Designing a nanobody against a Campylobacter flagellin hook IN motif-containing protein

An arginine stands out on an exposed strand of this target, a charged residue at an otherwise largely hydrophobic site. The target is a flagellin hook IN motif-containing protein from Campylobacter, possibly just one domain of it, and the binder is a 116-residue nanobody. All structures and binding effects here are computed predictions, not experimental measurements.

Target sequence: TRFETGATVTSSGTASMTIKNYNGIEDFKFQDVVISTSVGTGLGALAEEINKYADKTGVRASFNVKSQTIGTLKAGVTAENFAINGVIIGKVEYSQGDQNGSLVAAINSKKDTTGVEASLGDDGRLILTSRDGRGIKVTG

Starting nanobody: QVQLQESGGGLVQAGGSLRLSCVASGRISSMENAVWFRQAPGKERKFVAAIYGSLTLYAESVKGRFTISRDNAKNTVHLQMNSLKPEDTAVYYCHSEDSRRDEDYWGKGTQVTVSS

In silico complex, binder last:
Amino acid sequence: TRFETGATVTSSGTASMTIKNYNGIEDFKFQDVVISTSVGTGLGALAEEINKYADKTGVRASFNVKSQTIGTLKAGVTAENFAINGVIIGKVEYSQGDQNGSLVAAINSKKDTTGVEASLGDDGRLILTSRDGRGIKVTG
Amino acid sequence: QVQLQESGGGLVQAGGSLRLSCVASGRISSMENAVWFRQAPGKERKFVAAIYGSLTLYAESVKGRFTISRDNAKNTVHLQMNSLKPEDTAVYYCHSEDSRRDEDYWGKGTQVTVSS
């Protein structure tokens, strides 16, 4: 086995990756990356670190960090302390499947700060996408 | 005890496409982490693509032409190969590794031949 990849993404808040025997002689170990909801962390940061050395290693990475509801969004009202990645969105009244777009609009009004963009799936699920690969945490 | 089975190889003309599949059997409930390698005759085995959860990696030689994906419902990893070139001719191997158990599983390989 002359070429092999290894990556660990853990609940302990760090991820590391090594490309074993990348040049026939030695391993290439990437700098450890913090996994959190903060700017400059997460799988996006890991992909960026890997891509920084793509000319040397011949390996590129990408990410897809999303969260979604289990089923069609039921009508409701969010709490006043409803927040994404620590940023308060607040109280939002929304219809089933967010048909009037109120919940998506409210979440997206803060997307530049949270890094998280909301959309609706084909079946009316709420989908949250991390734009830069940082984590997604919903509270409230 | 885990067995990996590749399928989808064959003969195709340059510019064509193939979709490889790797199915895990046994006690593994999902193919969360998987790697594709390839080996041309007389050459060393080379990395092609990997999937680790939400992270995907590709060799530069296949960037933009190959896509790795996972179907958790079928415990299957796929490698979609587009715009195939004669230099893609090789036996393609699926590899699964569980570092927590120090285990290392390889499939038997599937031949891909790209004619000019």
């Amino acid at each position: 086995t002359r070429f092999e990849t290894g990556a660990t993404v853990t609940s302990s808040g760090t991820a590391s990756m090594t490309i074993k025997n990348y040049n026939g002689i030695e391993d290439f170990k990437f700098q450890d990356v913090v996994i959190s909801t903060s700017v400059g962390t997460g799988l996006g940061a890991l992909a960026e670190e890997i891509n920084k050395y793509a000319d040397k290693t011949g390996v590129r990475a990408s990410f897809n960090v999303k969260s979604q509801t289990i089923g069609t969004l039921k009508a409701g009202v969010t709490a006043e302390n409803f927040a994404i990645n620590g940023v308060i969105i607040g109280k939002v009244e929304y219809s089933q499947g967010d048909q009037n777009g109120s919940l998506v609009a409210a979440i997206n009004s803060k997307k530049d700060t949270t890094g998280v963009e909301a959309s609706l799936g084909d079946d009316g699920r709420l989908i949250l996408t991390s734009r830069d690969g940082r984590g997604i945490k919903v509270t409230g | 005890q885990v067995q990996l089975q590749e399928s989808g190889g064959g003969l195709v003309q340059a510019g064509g496409s193939l979709r490889l599949s790797c199915v895990a059997s046994g006690r593994i409930s999902s193919m969360e982490n998987a790697v594709w390698f390839r080996q041309a005759p007389g050459k060393e085995r080379k990395f092609v693509a990997a999937i680790y959860g939400s992270l995907t990696l590709y060799a530069e030689s296949v960037k933009g032409r190959f896509t790795i994906s996972r179907d958790n419902a079928k415990n299957t990893v796929h490698l979609q190969m587009n715009s195939l070139k004669p230099e893609d001719t090789a036996v393609y191997y699926c590899h699964s590794e569980d570092s927590r158990r120090d285990e290392d599983y390889w499939g038997k390989g599937t031949q891909v031949t790209v004619s000019s």

Residues are numbered sequentially along each chain, without an antibody numbering scheme. The nanobody's CDR2 runs alongside the target strand, making backbone hydrogen bonds to target R60, S62 and N64, while framework E60 forms a salt bridge with R60. Every substitution is in the nanobody, and each mutant is compared with the parent sequence, the best design up to that point.

What does Y58H do in CDR2, where the tyrosine makes a backbone hydrogen bond with target R60?

Result: The modelled interaction gets stronger, and Y58H enters the parent sequence. H58 keeps the same bond and adds no contact, so the contacts leave the gain unexplained.

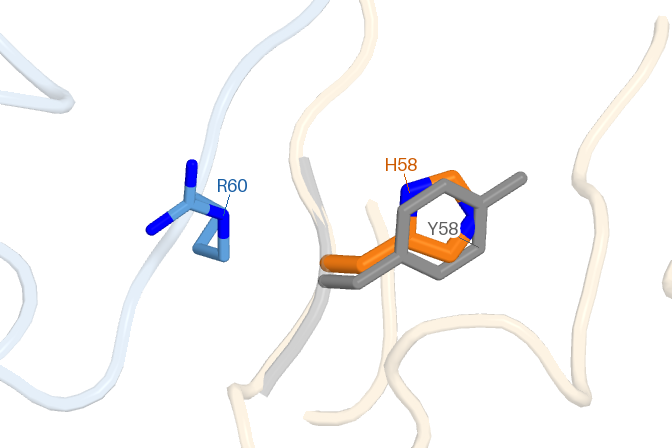
Y58H beside target R60, with the old side chain in gray, the new one in orange and the target in blue. Dashes in these pictures mark polar contacts in a single prediction; the text follows the consensus of the predictions, so the two can differ.

What happens with Y52I and S54I in CDR2? Y52 hydrogen-bonds to the backbone of target T5 and rests on G6, while S54 bonds to the backbone of target N64 and touches V65.

Result: The modelled interaction becomes much weaker, with no reliable binding pose. Isoleucine has neither a ring nor a hydroxyl, and either loss could matter, but the two substitutions cannot be separated.

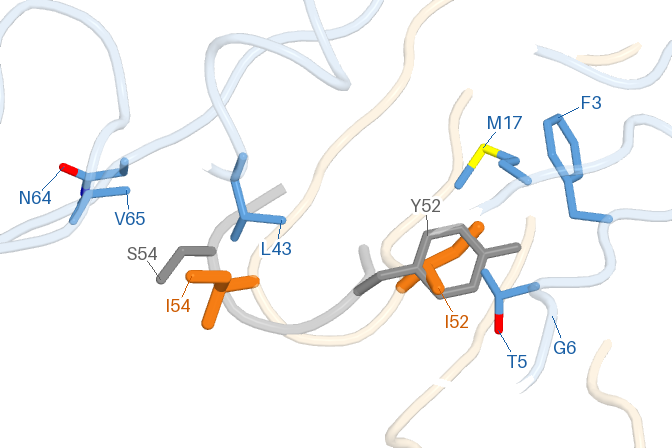
Y52I and S54I, with target T5, G6, N64 and V65.

How does S54D fare, putting an acid in place of the serine beside target N64 and V65?

Result: The modelled interaction is about the same, and the parent sequence stands. D54 keeps the backbone-to-backbone bond with N64, loses a second bond and lies against N64 and V65. The main chain seems to do most of the work here.

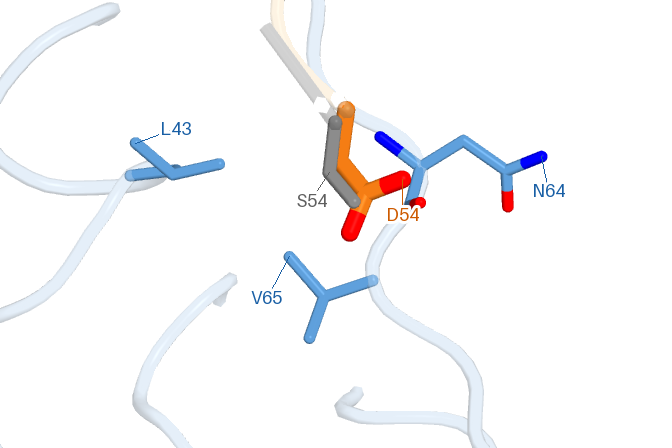
S54D, with target L43, N64 and V65.

What about Y52S with L55Q? Y52 meets target T5 and G6, and L55, also in CDR2, sits against L46 and A47 of a target helix.

Result: The modelled interaction weakens sharply, and no convincing pose emerges. Removing the ring at 52 and bringing a polar amide to a hydrophobic surface are both plausible causes.

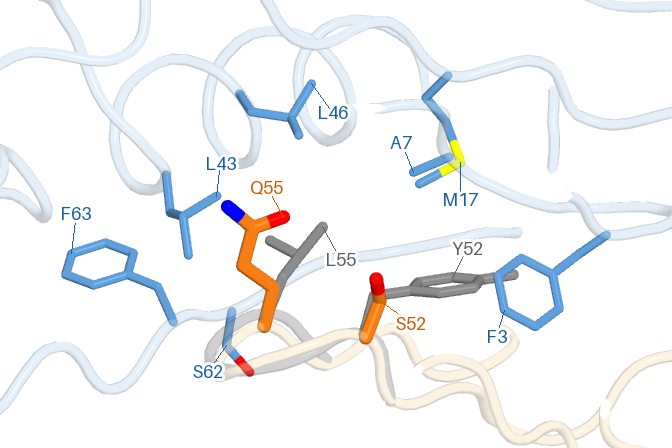
Y52S and L55Q, with target F3, A7, M17, L43 and L46.

What follows from L55F and S99T? L55 contacts target L46 and A47, whereas S99 in CDR3 has no lasting contact.

Result: This mutant has a weaker modelled interaction. T99 stays clear of the target, and F55 reaches target M17, L43, L46, A47, I50 and A61. Touching more residues need not mean fitting better, and the ring may crowd this hollow.

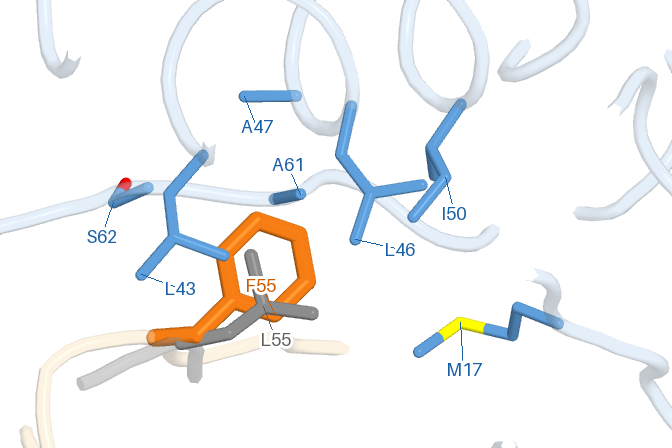
L55F, with target M17, L43, L46, A47, I50 and A61.

What if S54D is paired with T56I? S54 adjoins target N64 and V65, and T56 in CDR2 shares a backbone hydrogen bond with target S62.

Result: The modelled interaction strengthens, and both substitutions are carried forward. The backbone-to-backbone bonds with N64 and S62 persist, while L55 eases away from L46 and A47. Since S54D alone is neutral, T56I probably supplies the gain, by itself or together with D54. Isoleucine suits an extended backbone and may steady the strand pairing.

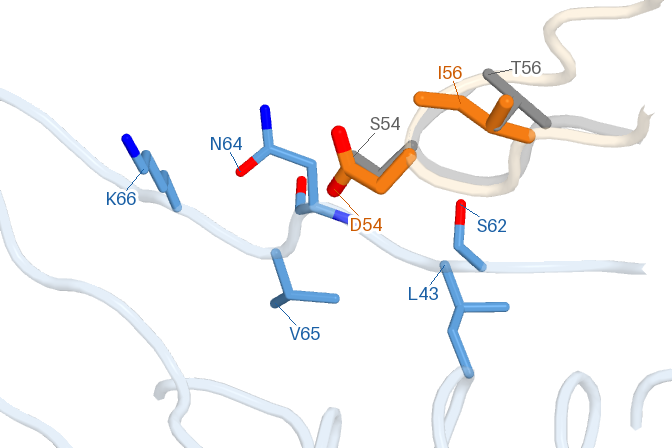
S54D and T56I, with target S62, N64, V65 and K66.

How does the design respond to D54L and L57Q? D54 lies by target N64 and V65, and L57 in CDR2 nestles against target M17, V59 and A61.

Result: The modelled interaction is far weaker, and the nanobody has no dependable placement. Glutamine among three hydrophobic side chains is the likelier cause, although D54L may contribute.

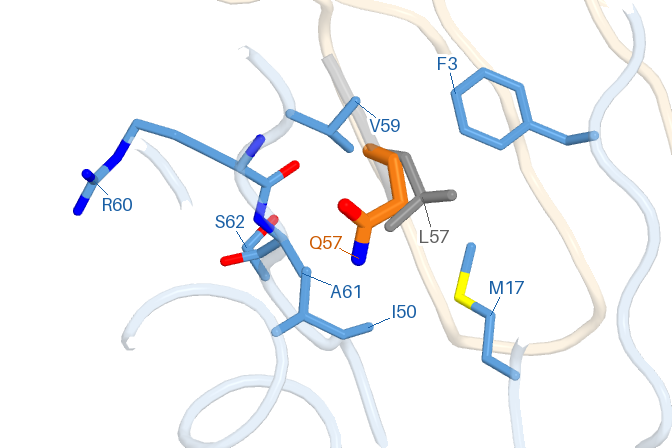
L57Q, with target F3, M17, I50, V59 and A61.

What comes of D54S with L55E? D54 bonds to the backbone of target N64, and L55 now only grazes the hollow around target M17, L43, L46, A47 and I50.

Result: A large drop in the modelled interaction leaves no credible pose. Serine at 54 is tolerated in earlier designs, which points to L55E. Even where leucine makes only light contact, burying a charge is probably costly.

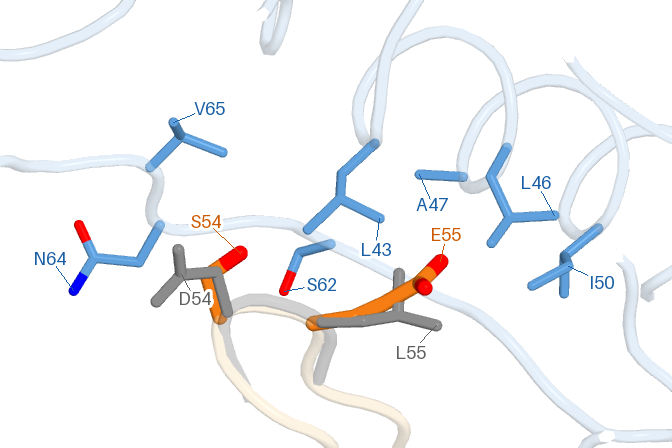
D54S and L55E, with target L43, L46, A47, I50, N64 and V65.

What is the effect of L57Q with A59G, both in CDR2? L57 contacts target M17, V59 and A61, and A59 just brushes target G58.

Result: The modelled interaction gets much weaker, without a settled pose. Glycine may loosen the backbone, but both mutants containing L57Q behave alike, suggesting a need for a nonpolar side chain at 57.

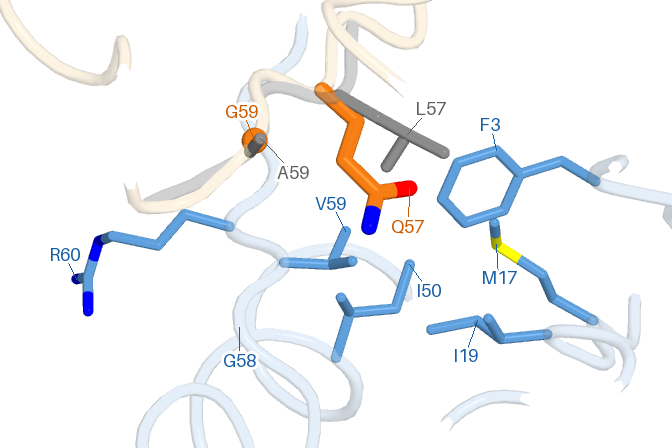
L57Q and A59G, with target M17, I50, G58, V59 and R60.

What do L57Y and E97Y do together? L57 sits on target M17, V59 and A61, while E97 in CDR3 scarcely reaches target F3.

Result: The modelled interaction falls steeply, and the pose is uncertain. Tyrosine may be too bulky or too polar for the space leucine fills, though an effect of E97Y cannot be excluded.

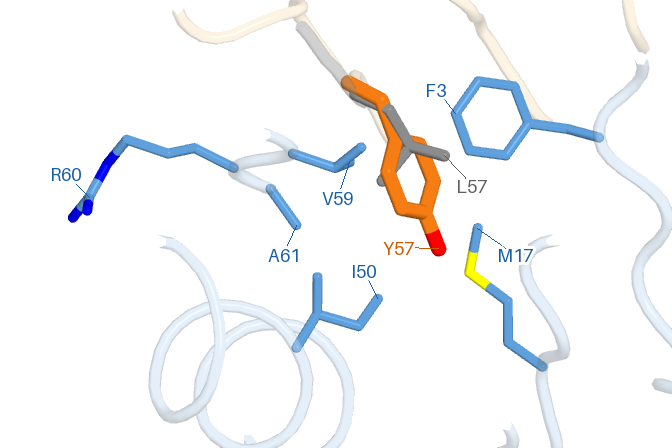
L57Y, with target F3, M17, I50, V59 and A61.

What does L55F do by itself, now that the leucine only lightly touches the hollow by the target helix?

Result: The modelled interaction gets weaker. F55 again presses on target M17, L43, L46, A47, I50 and A61. This time the loss belongs to phenylalanine alone, supporting the idea that the hollow suits a smaller side chain.

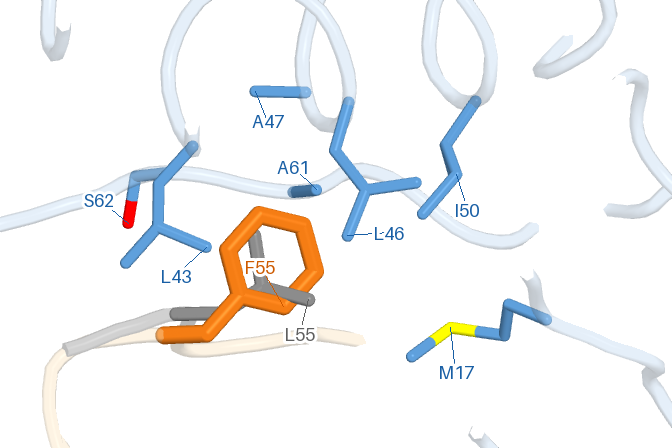
L55F, with target M17, L43, L46, A47, I50 and A61.

And L55Y with D104V? L55 skims the same hollow, and D104 in CDR3 makes no regular contact with the target.

Result: The modelled interaction is greatly weakened, with no trustworthy pose. Tyrosine probably compounds the bulk of phenylalanine with a hydroxyl that is hard to bury, but D104V could also play a part.

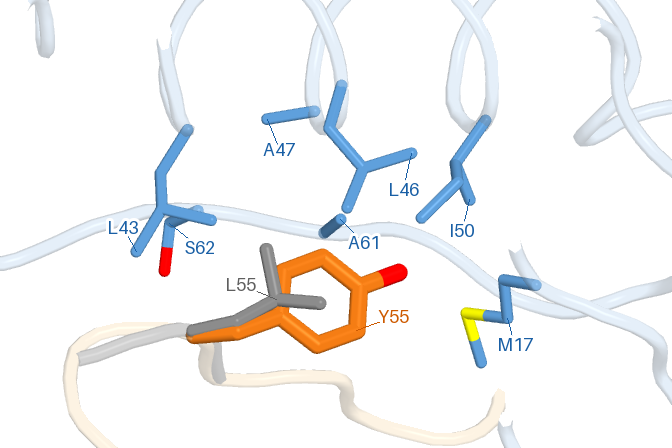
L55Y, with target M17, L43, L46, A47, I50 and A61.

How does D54Y behave where aspartate bonds to the backbone of target N64 and touches V65?

Result: The modelled interaction is essentially unchanged, so D54 stays. Y54 preserves those contacts and adds a hydrogen bond to the backbone of target K66. Serine, aspartate and tyrosine perform similarly, suggesting that this side chain has room to vary.

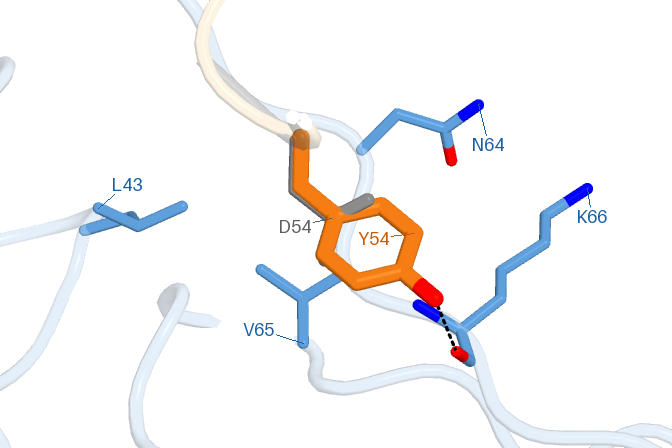
D54Y, with target L43, N64, V65 and K66.

What does Y52H change, given that the tyrosine now rests on target T5?

Result: The modelled interaction holds roughly level, and the parent sequence keeps Y52. H52 contacts target F3 instead, as does the nanobody's A50. One ring apparently stands in for another.

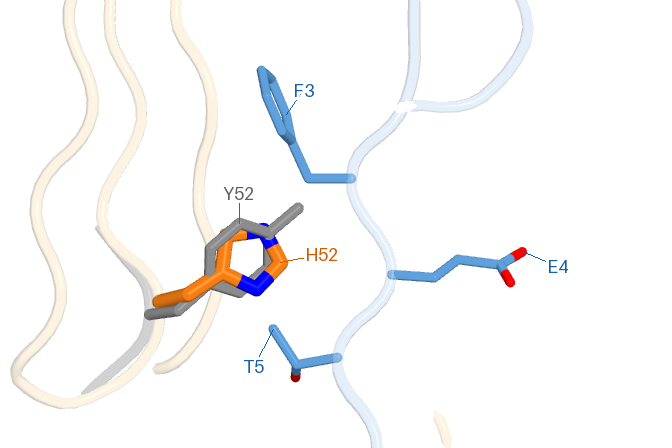
Y52H, with target F3, E4 and T5.

What happens with A34M and Y52F? A34 in CDR1 has no persistent target contact, and Y52 leans on target T5.

Result: The modelled interaction grows stronger, and both join the parent sequence. F52 lies against target F3 and M17, while M34 makes no stable target contact. A ring without a hydroxyl may suit those hydrophobic neighbours, but methionine could help indirectly, and neither substitution is tested alone.

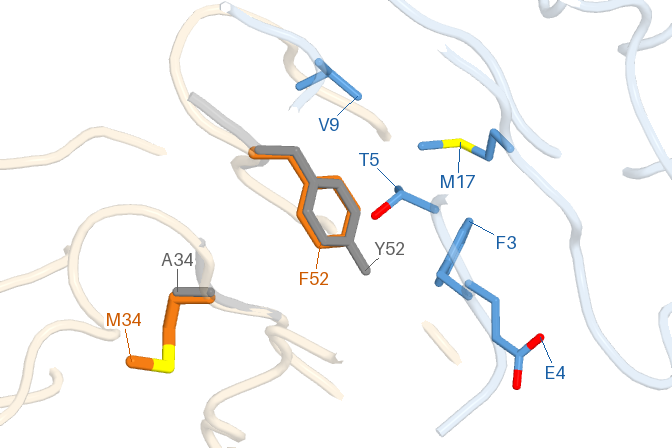
A34M and Y52F, with target F3, T5, V9 and M17.

How do F52H and G53L fare in CDR2? F52 contacts target F3 and M17, and G53 has no consistent partner on the target.

Result: The modelled interaction weakens, and the parent sequence is retained. H52 moves to target T5, L53 finds no steady contact, and L57 gains one with target I50. Losing the packing on F3 and M17 may be responsible, as may replacing a flexible glycine in the turn.

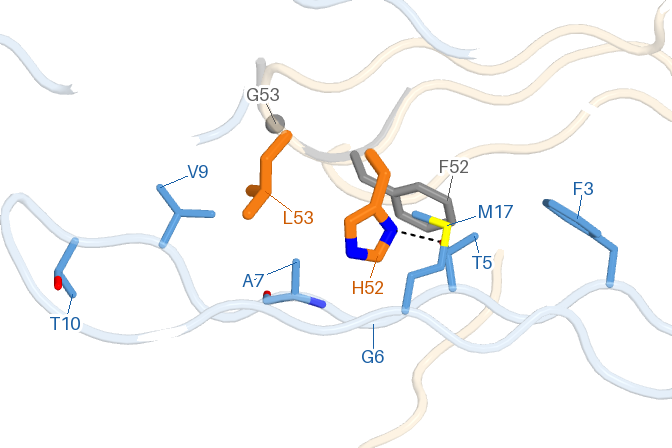
F52H and G53L, with target F3, T5, G6, A7 and M17.

The best design overall carries A34M, Y52F, S54D, T56I and Y58H. Its modelled interaction is much stronger than that of the starting nanobody, and its interface is predicted with confidence.

Final nanobody: QVQLQESGGGLVQAGGSLRLSCVASGRISSMENMVWFRQAPGKERKFVAAIFGDLILHAESVKGRFTISRDNAKNTVHLQMNSLKPEDTAVYYCHSEDSRRDEDYWGKGTQVTVSS

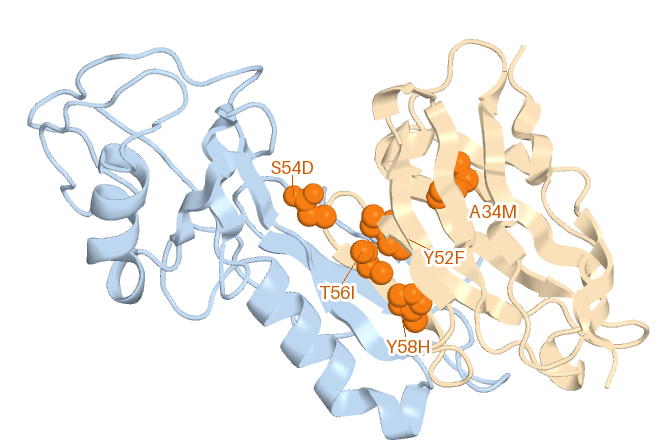
The final complex, with the target in pale blue, the nanobody in pale orange and the side chains that differ from the start as orange spheres.

For this target, the predictions favor a CDR2 that pairs with the exposed strand, with nanobody positions 54, 56 and 58 bonding to the backbone of target N64, S62 and R60. Position 54 accepts serine, aspartate or tyrosine, while isoleucine is preferred at 56 and histidine at 58. Framework E60 adds a backbone bond to target G58 and the salt bridge to R60, which nanobody K63 also touches, though neither framework position is varied.

Beside the strand, the predictions favor hydrophobic side chains of fitting size: leucine at 55 against target L46, leucine at 57 against target F3, V59 and A61, and a ring at 52, best as phenylalanine alongside M34, against target F3 and M17. The unchanged framework F47 also rests on target F3 and V59. They disfavor phenylalanine at 55 and, on the less certain evidence of paired substitutions, polar, charged or bulkier residues at 55, glutamine or tyrosine at 57, and loss of the ring at 52.